The most distinctive feature of this site is an exposed phenylalanine on a helix of the target, a greasy aromatic patch that both chains of the binder can reach. The target is a HicA family toxin from a Bacillota bacterium, and such toxins are small RNA-cutting proteins from bacterial toxin-antitoxin systems. The binder is an antibody Fv, with a heavy chain (HC) and a light chain (LC). Every structure and every verdict on binding here was computed; nothing was measured.

Target sequence: MGEANRRDVESALHKKGFRRSNGSHRKFVFYTRGGKKTSVWTEISHGSSHRDLSEFILHKMADQCRLSYAQFRRLIECPMSREEYEGLLVQNGDVRE

Starting binder, HC then LC: VH: DVQLQESGPGLVKPSQSLSLTCSVTGYSITSGDFWNWIRQFPGNKLEWMGYILSLGSTNYNPSLKNRVSITRDTSKNQFFLKLNSVTAEDTARYYCTRLGEVDMYWGQGTLVTVSA VL: DIVMTQSQKFMSTSVGDRVSITCKASQNVNSYLAWYQQKPGQSPKLLIYSASNRYTGVPDRFTGSGSGTDFTLTINNMKSEDLADYFCQQHRHFPLTFGAGTKLELK

Computed backbone of the complex, before any changes:
Amino acid sequence: MGEANRRDVESALHKKGFRRSNGSHRKFVFYTRGGKKTSVWTEISHGSSHRDLSEFILHKMADQCRLSYAQFRRLIECPMSREEYEGLLVQNGDVRE
Amino acid sequence: DVQLQESGPGLVKPSQSLSLTCSVTGYSITSGDFWNWIRQFPGNKLEWMGYILSLGSTNYNPSLKNRVSITRDTSKNQFFLKLNSVTAEDTARYYCTRLGEVDMYWGQGTLVTVSA
Amino acid sequence: DIVMTQSQKFMSTSVGDRVSITCKASQNVNSYLAWYQQKPGQSPKLLIYSASNRYTGVPDRFTGSGSGTDFTLTINNMKSEDLADYFCQQHRHFPLTFGAGTKLELK
């Protein structure tokens, strides 16, 4: 079972440094611990009353977050900290500093 | 206007490997979305084979996991299908597709026949 | 694997009819369901995403409904250009799976 609760994923993204962007799509943009807006973002489609995000959507979100699926699960399910995530982005050249 | 074009041999002998190329124009394969291979058998049945994502992550249909690989060349804006150990039951029209949240682009498809 | 069942392989219809094509998932897919149209000699084209949303350029005579396991594509005022194969597809769980298709034919 590779799905996840929508609200839990949104909450986890917020805790890990993503801020929700307003608009027609549910976009979350990553900010560094220093408050710098980055080009890293992910989005969750607007949906009806769905409580769970499909496994397909989670793989898309992982890719948008510059992570493997396994790393994304670690980010959302808490073992990966915001500091660890930011470090991965810097190491990979997706974010400076 | 995203365009996808499949290319590769139309005839493959049993036990050999099928190799196909998808050439993409109008959109970078590194800009996001799912870059898939889907095949359609005689009788119209569709089967998702797998995808490659903008970071190069792959996912394959478990029924094909040991035979299928999907790779890419970002400098040419192309991605590839390799299917090993083919049989006559792999005869199908092979499509490459781009799947976004609300956008779906299909290539024209290429017929691959597996025959001795 | 989630099995997608379209119980009618062929449906006979006439221009002007209301046609309903059904799709049943072997387990709950919420609304992660798409409908595709495929005309002879062409690639499949997206009609409906998220169970009920028409894709850009799709006429409003096409309506998708349902959630969970039971889904319906309805064509009101069927036109000759609507003669095609229709497929449902789920994207809640891997592997992504398609129904076997329903072919609309003239009576």

Numbering simply runs along each chain, without an antibody scheme. The phenylalanine is target Phe56. In the starting model, HC Phe34 and Leu99 and LC His91 and Phe94 all packed against it. Further along the helix, target His59, Lys60 and Asp63 faced the heavy chain: HC Tyr51 hydrogen-bonded to His59, HC Asp33 formed a salt bridge with Lys60, and HC Ser54 and Leu55 hydrogen-bonded to Asp63. At the other edge, LC Arg92 paired with the acids Glu3 and Asp52. This design was the first reference, and each round below was compared with the reference of its moment.

### Round 1: LC Y32T and LC L96Y

These two light-chain changes, in CDR-L1 and CDR-L3, were made together, and the pair ranked lower than the reference, which stayed in place. LC Tyr32 had packed on target His50, Ser54 and Ile57, and its side chain had hydrogen-bonded to the backbone of Asp52. LC Leu96 had no steady target contact. The double variant gave no trustworthy docked model. Threonine is much smaller than tyrosine and has no ring, which may have mattered, but the two changes cannot be separated here.

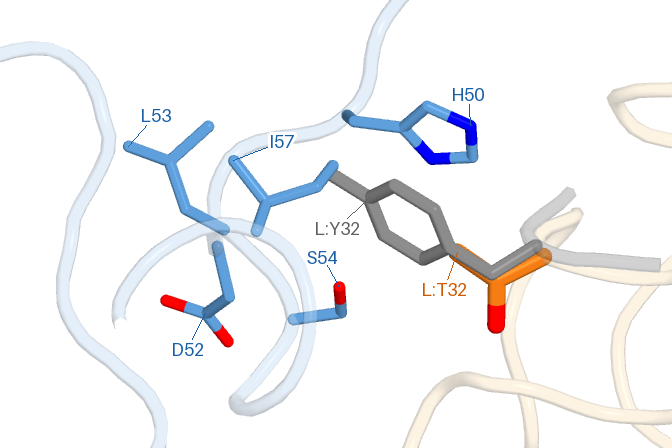
LC Y32T, with the old side chain in gray, the new one in orange and target residues including His50, Asp52, Ser54 and Ile57 in blue, laid onto the earlier design's pose. The close-ups each come from a single predicted structure, whose polar contacts are dashed; a bond that most other predictions lack is treated as absent in the text.

### Round 2: HC L55P and HC E101T

One change fell in CDR-H2 and the other in CDR-H3. Together they were expected to reduce affinity, so neither was kept. HC Leu55 had made a backbone hydrogen bond to target Asp63 and packed on Arg66 and Leu67. HC Glu101 had packed on Ser45 while sitting near Glu43, an uncomfortable pairing of like charges. No reliable pose emerged for the variant. Proline's rigidity may have disturbed the CDR-H2 loop, though the pairing leaves the blame unassigned.

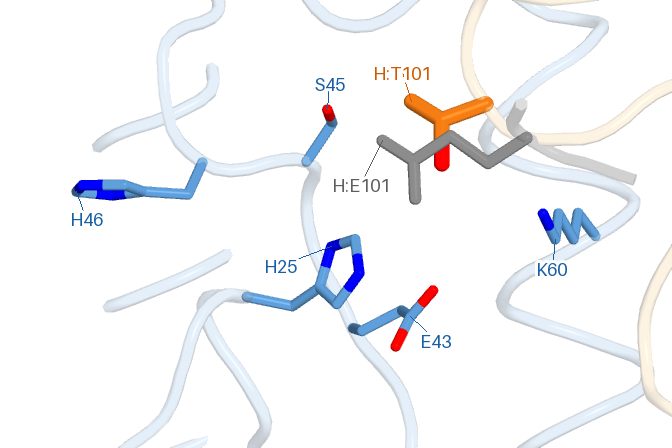
HC E101T, drawn with target residues His25, Glu43, Ser45, His46 and Lys60.

### Round 3: LC Y32F

This change removed only the hydroxyl of LC Tyr32, in CDR-L1, and the variant ranked level with the reference, which was retained. The modelled phenylalanine packed on target Ser54 alone; the contacts with His50 and Ile57 and the hydrogen bond to the backbone of Asp52 were gone. Since the ranking held, those contacts probably contributed little to the prediction.

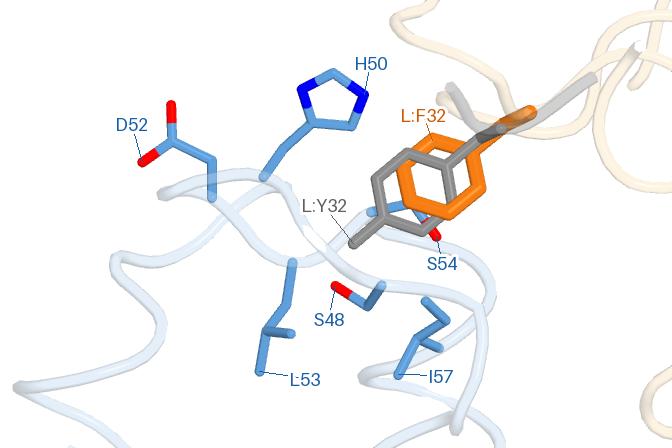
LC Y32F, drawn with target residues including Ser48, His50, Asp52, Ser54 and Ile57.

### Round 4: HC L53K

With this CDR-H2 change the design ranked lower, and the reference stood. HC Leu53 had packed on target Asp63. Lysine could in principle have paired with that acid, yet the variant yielded no dependable pose. A long, charged chain may simply have suited the spot less well than a greasy one.

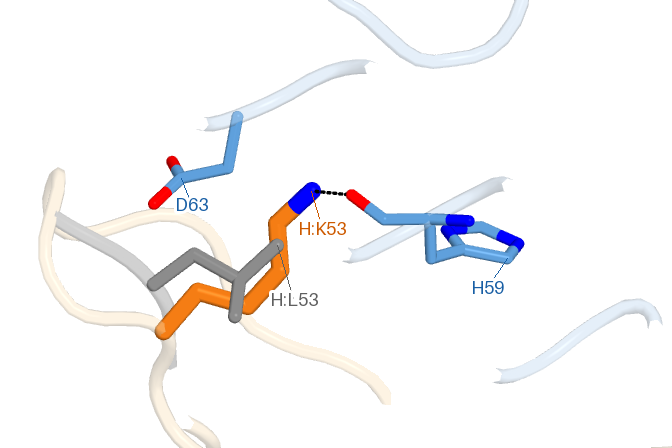
HC L53K, drawn with target residues His59 and Asp63.

### Round 5: HC G100N

This CDR-H3 change ranked higher, was expected to enhance affinity, and became the new reference. The position itself explains little: HC Gly100 had only grazed target Lys60, and the asparagine made no steady contact at all. The differences lay elsewhere. HC Gly32 and Gly56 gained backbone hydrogen bonds to Lys60 and Asp63, and HC Leu53 now packed on Lys60 as well. HC Glu101 was no longer close to Glu43, while LC Tyr32 lost its contacts with His50 and Asp52. The benefit may have been indirect, but the contacts do not show how asparagine would have produced it.

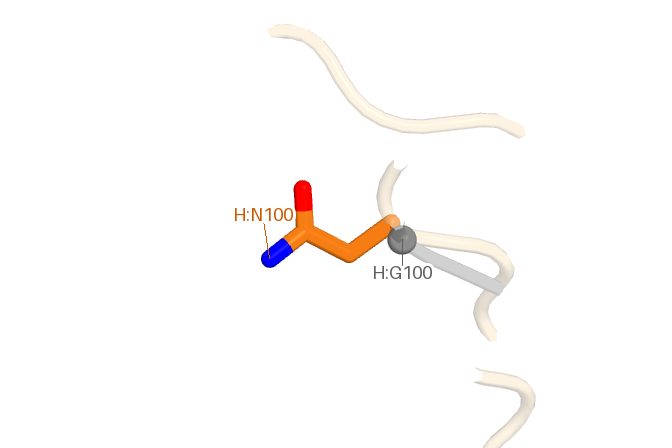
HC G100N, with the old binder laid onto the new pose and no target residue close enough to be drawn.

### Round 6: HC F34M

Swapping this CDR-H1 phenylalanine for methionine was expected to reduce affinity, and the reference did not change. HC Phe34 had packed on target Phe56, His59 and Lys60; methionine kept only Phe56. The whole pose shifted. The contacts gained in round 5 by HC Gly32, Leu53 and Gly56 disappeared, although LC Tyr32 recovered its hydrogen bond to the backbone of Asp52 and added one to Ser48. A likely reason is that methionine lacks the broad, flat ring that had covered this stretch of helix.

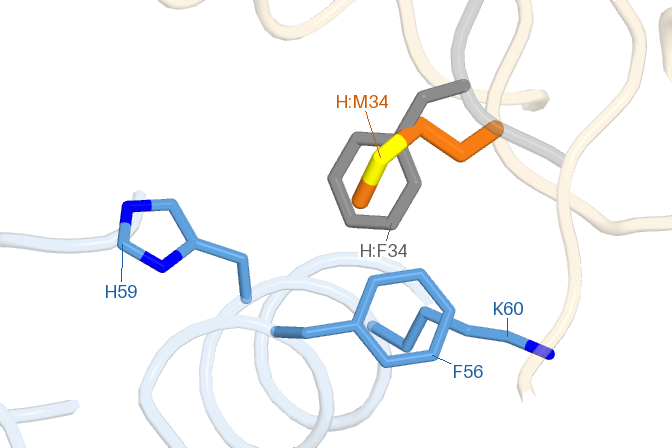
HC F34M, drawn with target residues Phe56, His59 and Lys60.

### Round 7: HC L53K

The lysine change from round 4 was tried again, this time on the reference carrying HC Asn100. It ranked far lower and was dropped. HC Leu53 now packed on target His59, Lys60 and Asp63, so there was more to lose, and the variant again had no convincing pose. Bringing a second positive charge close to Lys60 plausibly added to the poor fit of a long polar chain.

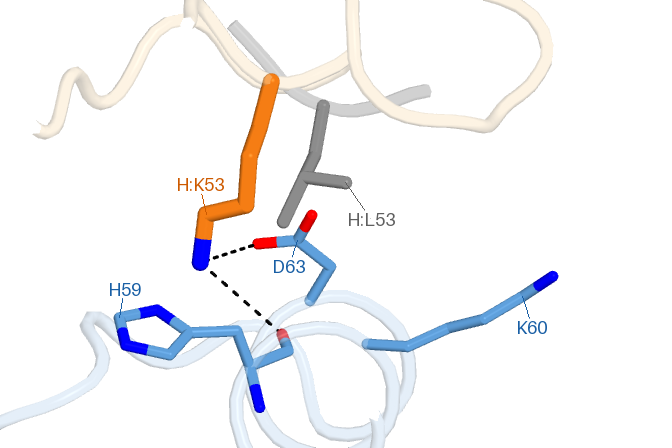
HC L53K on the updated reference, drawn with target residues His59, Lys60 and Asp63.

### Round 8: HC L53H

Histidine at the same CDR-H2 position also ranked far lower, leaving the reference untouched. The contacts at stake were the same three, with target His59, Lys60 and Asp63, and once more the model could not place the binder with confidence. Histidine is shorter than lysine but still bulky and polar, which fits the idea that this spot disfavors such side chains.

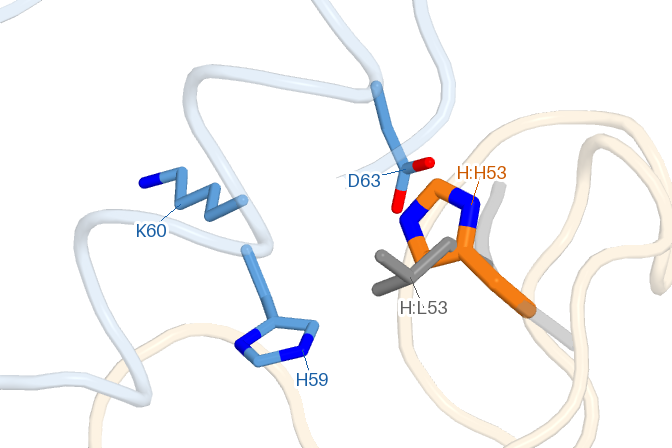
HC L53H, drawn with target residues His59, Lys60 and Asp63.

### Round 9: LC L96Y

Tested alone, this CDR-L3 change ranked lower, and leucine stayed. Both LC Leu96 and its tyrosine replacement packed on target Phe56, so the local contact survived. Across the interface, the HC Gly32, Leu53 and Gly56 contacts with Lys60 and Asp63 were lost, while LC Tyr32 regained His50 and Asp52 and LC Arg92 formed a salt bridge with Asp52. The larger tyrosine may have pushed the chains into a less favorable balance.

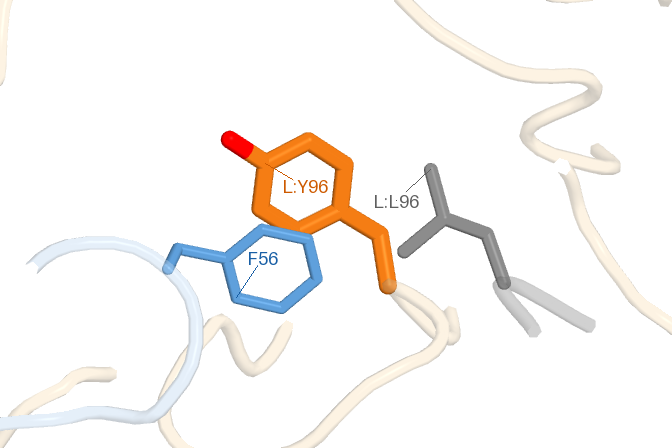
LC L96Y, drawn with target residue Phe56.

### Round 10: HC F34V

Valine in place of the CDR-H1 phenylalanine ranked far lower, and the reference was kept. Here the phenylalanine's packing on target Phe56, His59 and Lys60 gave way to a variant without any trustworthy pose. Valine is greasy but small and has no ring, so it probably could not cover the same surface.

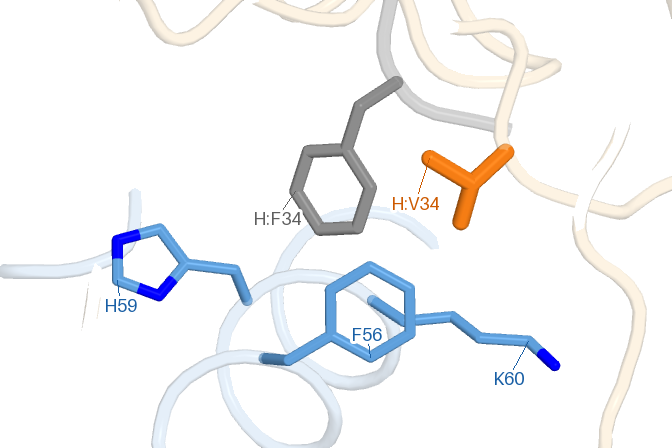
HC F34V, drawn with target residues Phe56, His59 and Lys60.

### Round 11: HC N59I

This change near the end of CDR-H2 was expected to reduce affinity and was not carried forward. Locally it looked helpful: HC Asn59 had hardly met target His59, whereas isoleucine packed on it. HC Asp33 also regained its salt bridge with Lys60. Against that, HC Phe34 lost His59, HC Leu53 lost Lys60, and the side chain of HC Ser54 lost its hydrogen bond to Asp63. One added greasy contact apparently did not repay those losses.

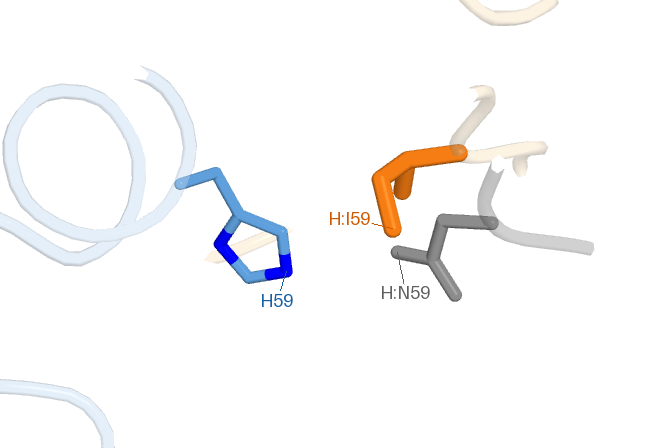
HC N59I, drawn with target residue His59.

### Round 12: HC L55F

Phenylalanine at this CDR-H2 position ranked higher, and the variant became the reference. HC Leu55 had packed on target Asp63 and Arg66, with a backbone hydrogen bond to Asp63. The new side chain kept all of that and reached Gln64 too, while HC Ser54 gained a backbone hydrogen bond to Asp63. The larger aromatic ring probably covered more of the surface without disturbing the loop's polar contacts.

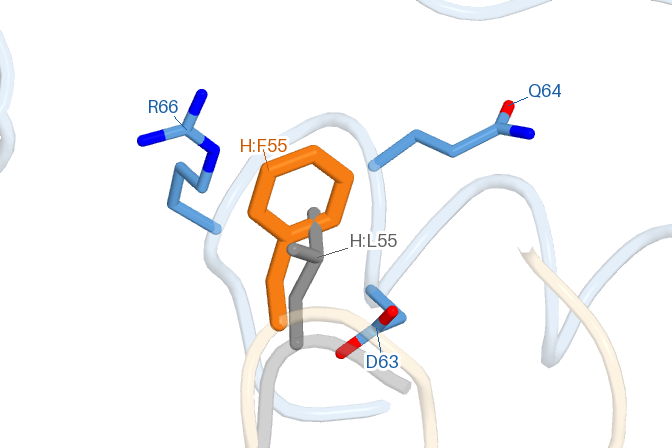
HC L55F, drawn with target residues Asp63, Gln64 and Arg66.

### Round 13: LC R92L

Leucine for this CDR-L3 arginine ranked lower, so arginine remained. LC Arg92 had held a salt bridge with target Glu3. Leucine instead packed on Ser54 and shared a backbone hydrogen bond with Glu55. HC Tyr51 also lost its hydrogen bond to His59 and packed on Phe56 instead. The simplest reading is that an uncharged side chain could not replace the attraction to Glu3.

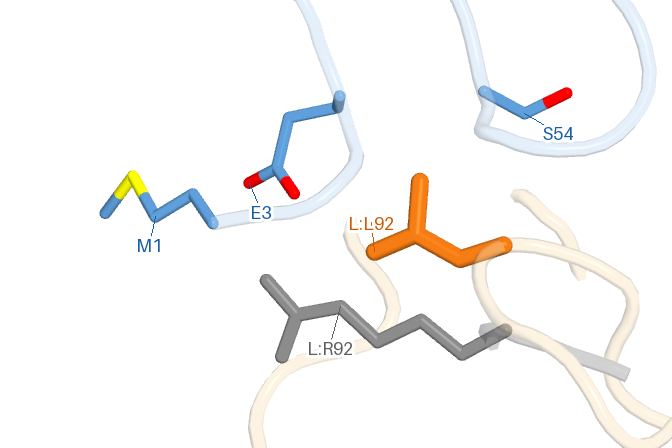
LC R92L, drawn with target residues Met1, Glu3 and Ser54.

### Round 14: HC L53A and HC S57Q

These two CDR-H2 changes were made together; the pair ranked higher and became the reference. HC Ala53 packed on target Asp63 but gave up Lys60. At position 57, serine had contacted only Asp63, through its backbone and side chain. Glutamine kept the backbone hydrogen bond, packed on Asp63, Arg66 and Leu67, and used its side chain to hydrogen-bond to the backbones of Arg66 and Ser68. Its longer polar chain may explain the wider reach, but neither change was tested alone, so the credit stays shared.

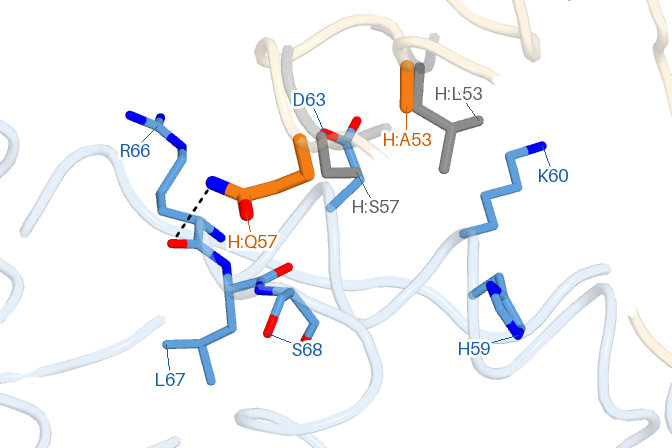
HC L53A and HC S57Q, drawn with target residues His59, Lys60, Asp63, Arg66, Leu67 and Ser68.

### Round 15: LC F94V

Valine in place of this CDR-L3 phenylalanine ranked far lower, and the change was discarded. LC Phe94 had packed on target Glu55, Phe56 and His59 and made a backbone hydrogen bond to Glu55. Valine kept the packing on Glu55 and Phe56 but lost His59 and that hydrogen bond. On the heavy chain, Phe55 lost Trp41 and Gln57 lost Arg66. Valine's smaller, ringless side chain probably left part of the aromatic patch uncovered.

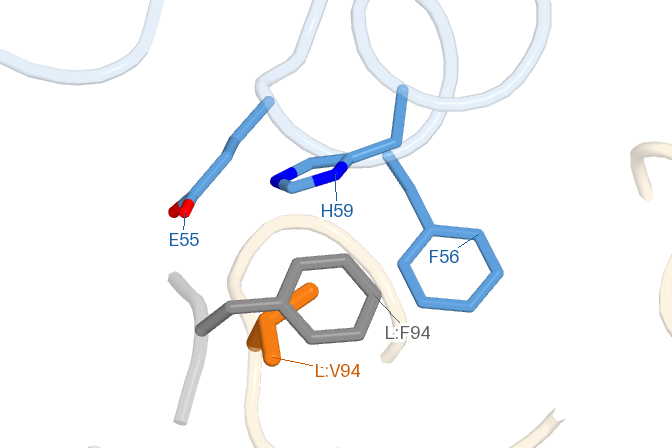
LC F94V, drawn with target residues Glu55, Phe56 and His59.

### Round 16: LC R92N

Asparagine at this CDR-L3 position was expected to reduce affinity, and arginine was retained. The salt bridge to target Glu3 became a plain hydrogen bond, joined by a backbone hydrogen bond with Glu55. LC Asn30 also hydrogen-bonded to Glu3, but HC Phe55 lost its packing on Trp41. As with leucine, the missing positive charge is the likeliest cause.

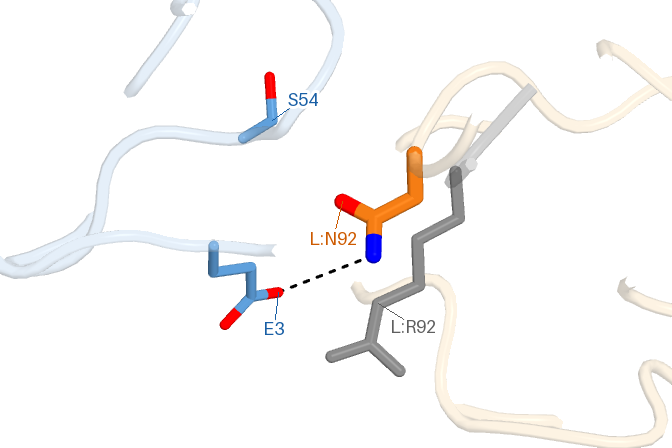
LC R92N, drawn with target residues Glu3 and Ser54.

### Round 17: HC F55M

Methionine at this CDR-H2 position ranked far lower, and phenylalanine was kept. HC Phe55 had packed on target Trp41, Asp63, Gln64 and Arg66. Methionine held on to Asp63 and Arg66, along with the backbone hydrogen bond to Asp63, but lost Trp41 and Gln64. A flexible, non-aromatic chain was probably a poor substitute for a ring beside tryptophan.

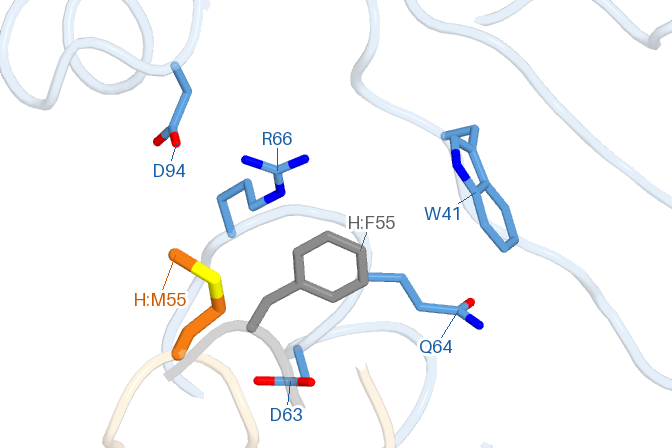
HC F55M, drawn with target residues Trp41, Asp63, Gln64, Arg66 and Asp94.

### The best design and what this target wants

The overall best was the reference set in round 14, carrying HC G100N, L55F, L53A and S57Q. It ranked far higher than the starting design, with a confidently predicted interface.

Final binder, HC then LC: VH: DVQLQESGPGLVKPSQSLSLTCSVTGYSITSGDFWNWIRQFPGNKLEWMGYIASFGQTNYNPSLKNRVSITRDTSKNQFFLKLNSVTAEDTARYYCTRLNEVDMYWGQGTLVTVSA VL: DIVMTQSQKFMSTSVGDRVSITCKASQNVNSYLAWYQQKPGQSPKLLIYSASNRYTGVPDRFTGSGSGTDFTLTINNMKSEDLADYFCQQHRHFPLTFGAGTKLELK

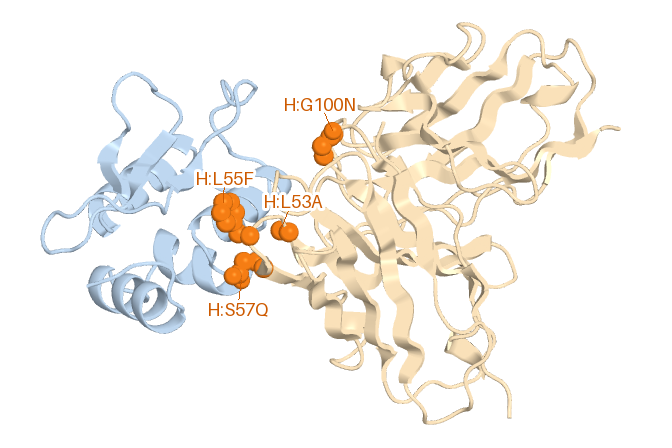
The whole final complex, with the target in pale blue, the binder in pale orange and the changed side chains as orange spheres.

The predictions favor aromatic side chains around target Phe56 and His59. HC position 34 and LC position 94 each wanted phenylalanine, and smaller or ringless replacements ranked lower. HC position 55 also favored phenylalanine, which reached Gln64 and later Trp41; leucine served less well and methionine much worse.

Around target Asp63, the predictions favor a CDR-H2 loop that keeps its hydrogen bonds, including those of HC Ser54, which was never varied. HC position 53 did poorly with lysine or histidine. Small alanine was accepted there and long, polar glutamine at position 57, but only as a pair. On the light chain, position 92 wanted a positive charge facing Glu3.

Some lessons are looser. HC Asn100 helped without a visible contact of its own. LC position 32 tolerated losing its hydroxyl, while its threonine result was clouded by a second change. LC Leu96 and HC Asn59 were better left alone: a new or preserved local contact did not make up for contacts lost elsewhere.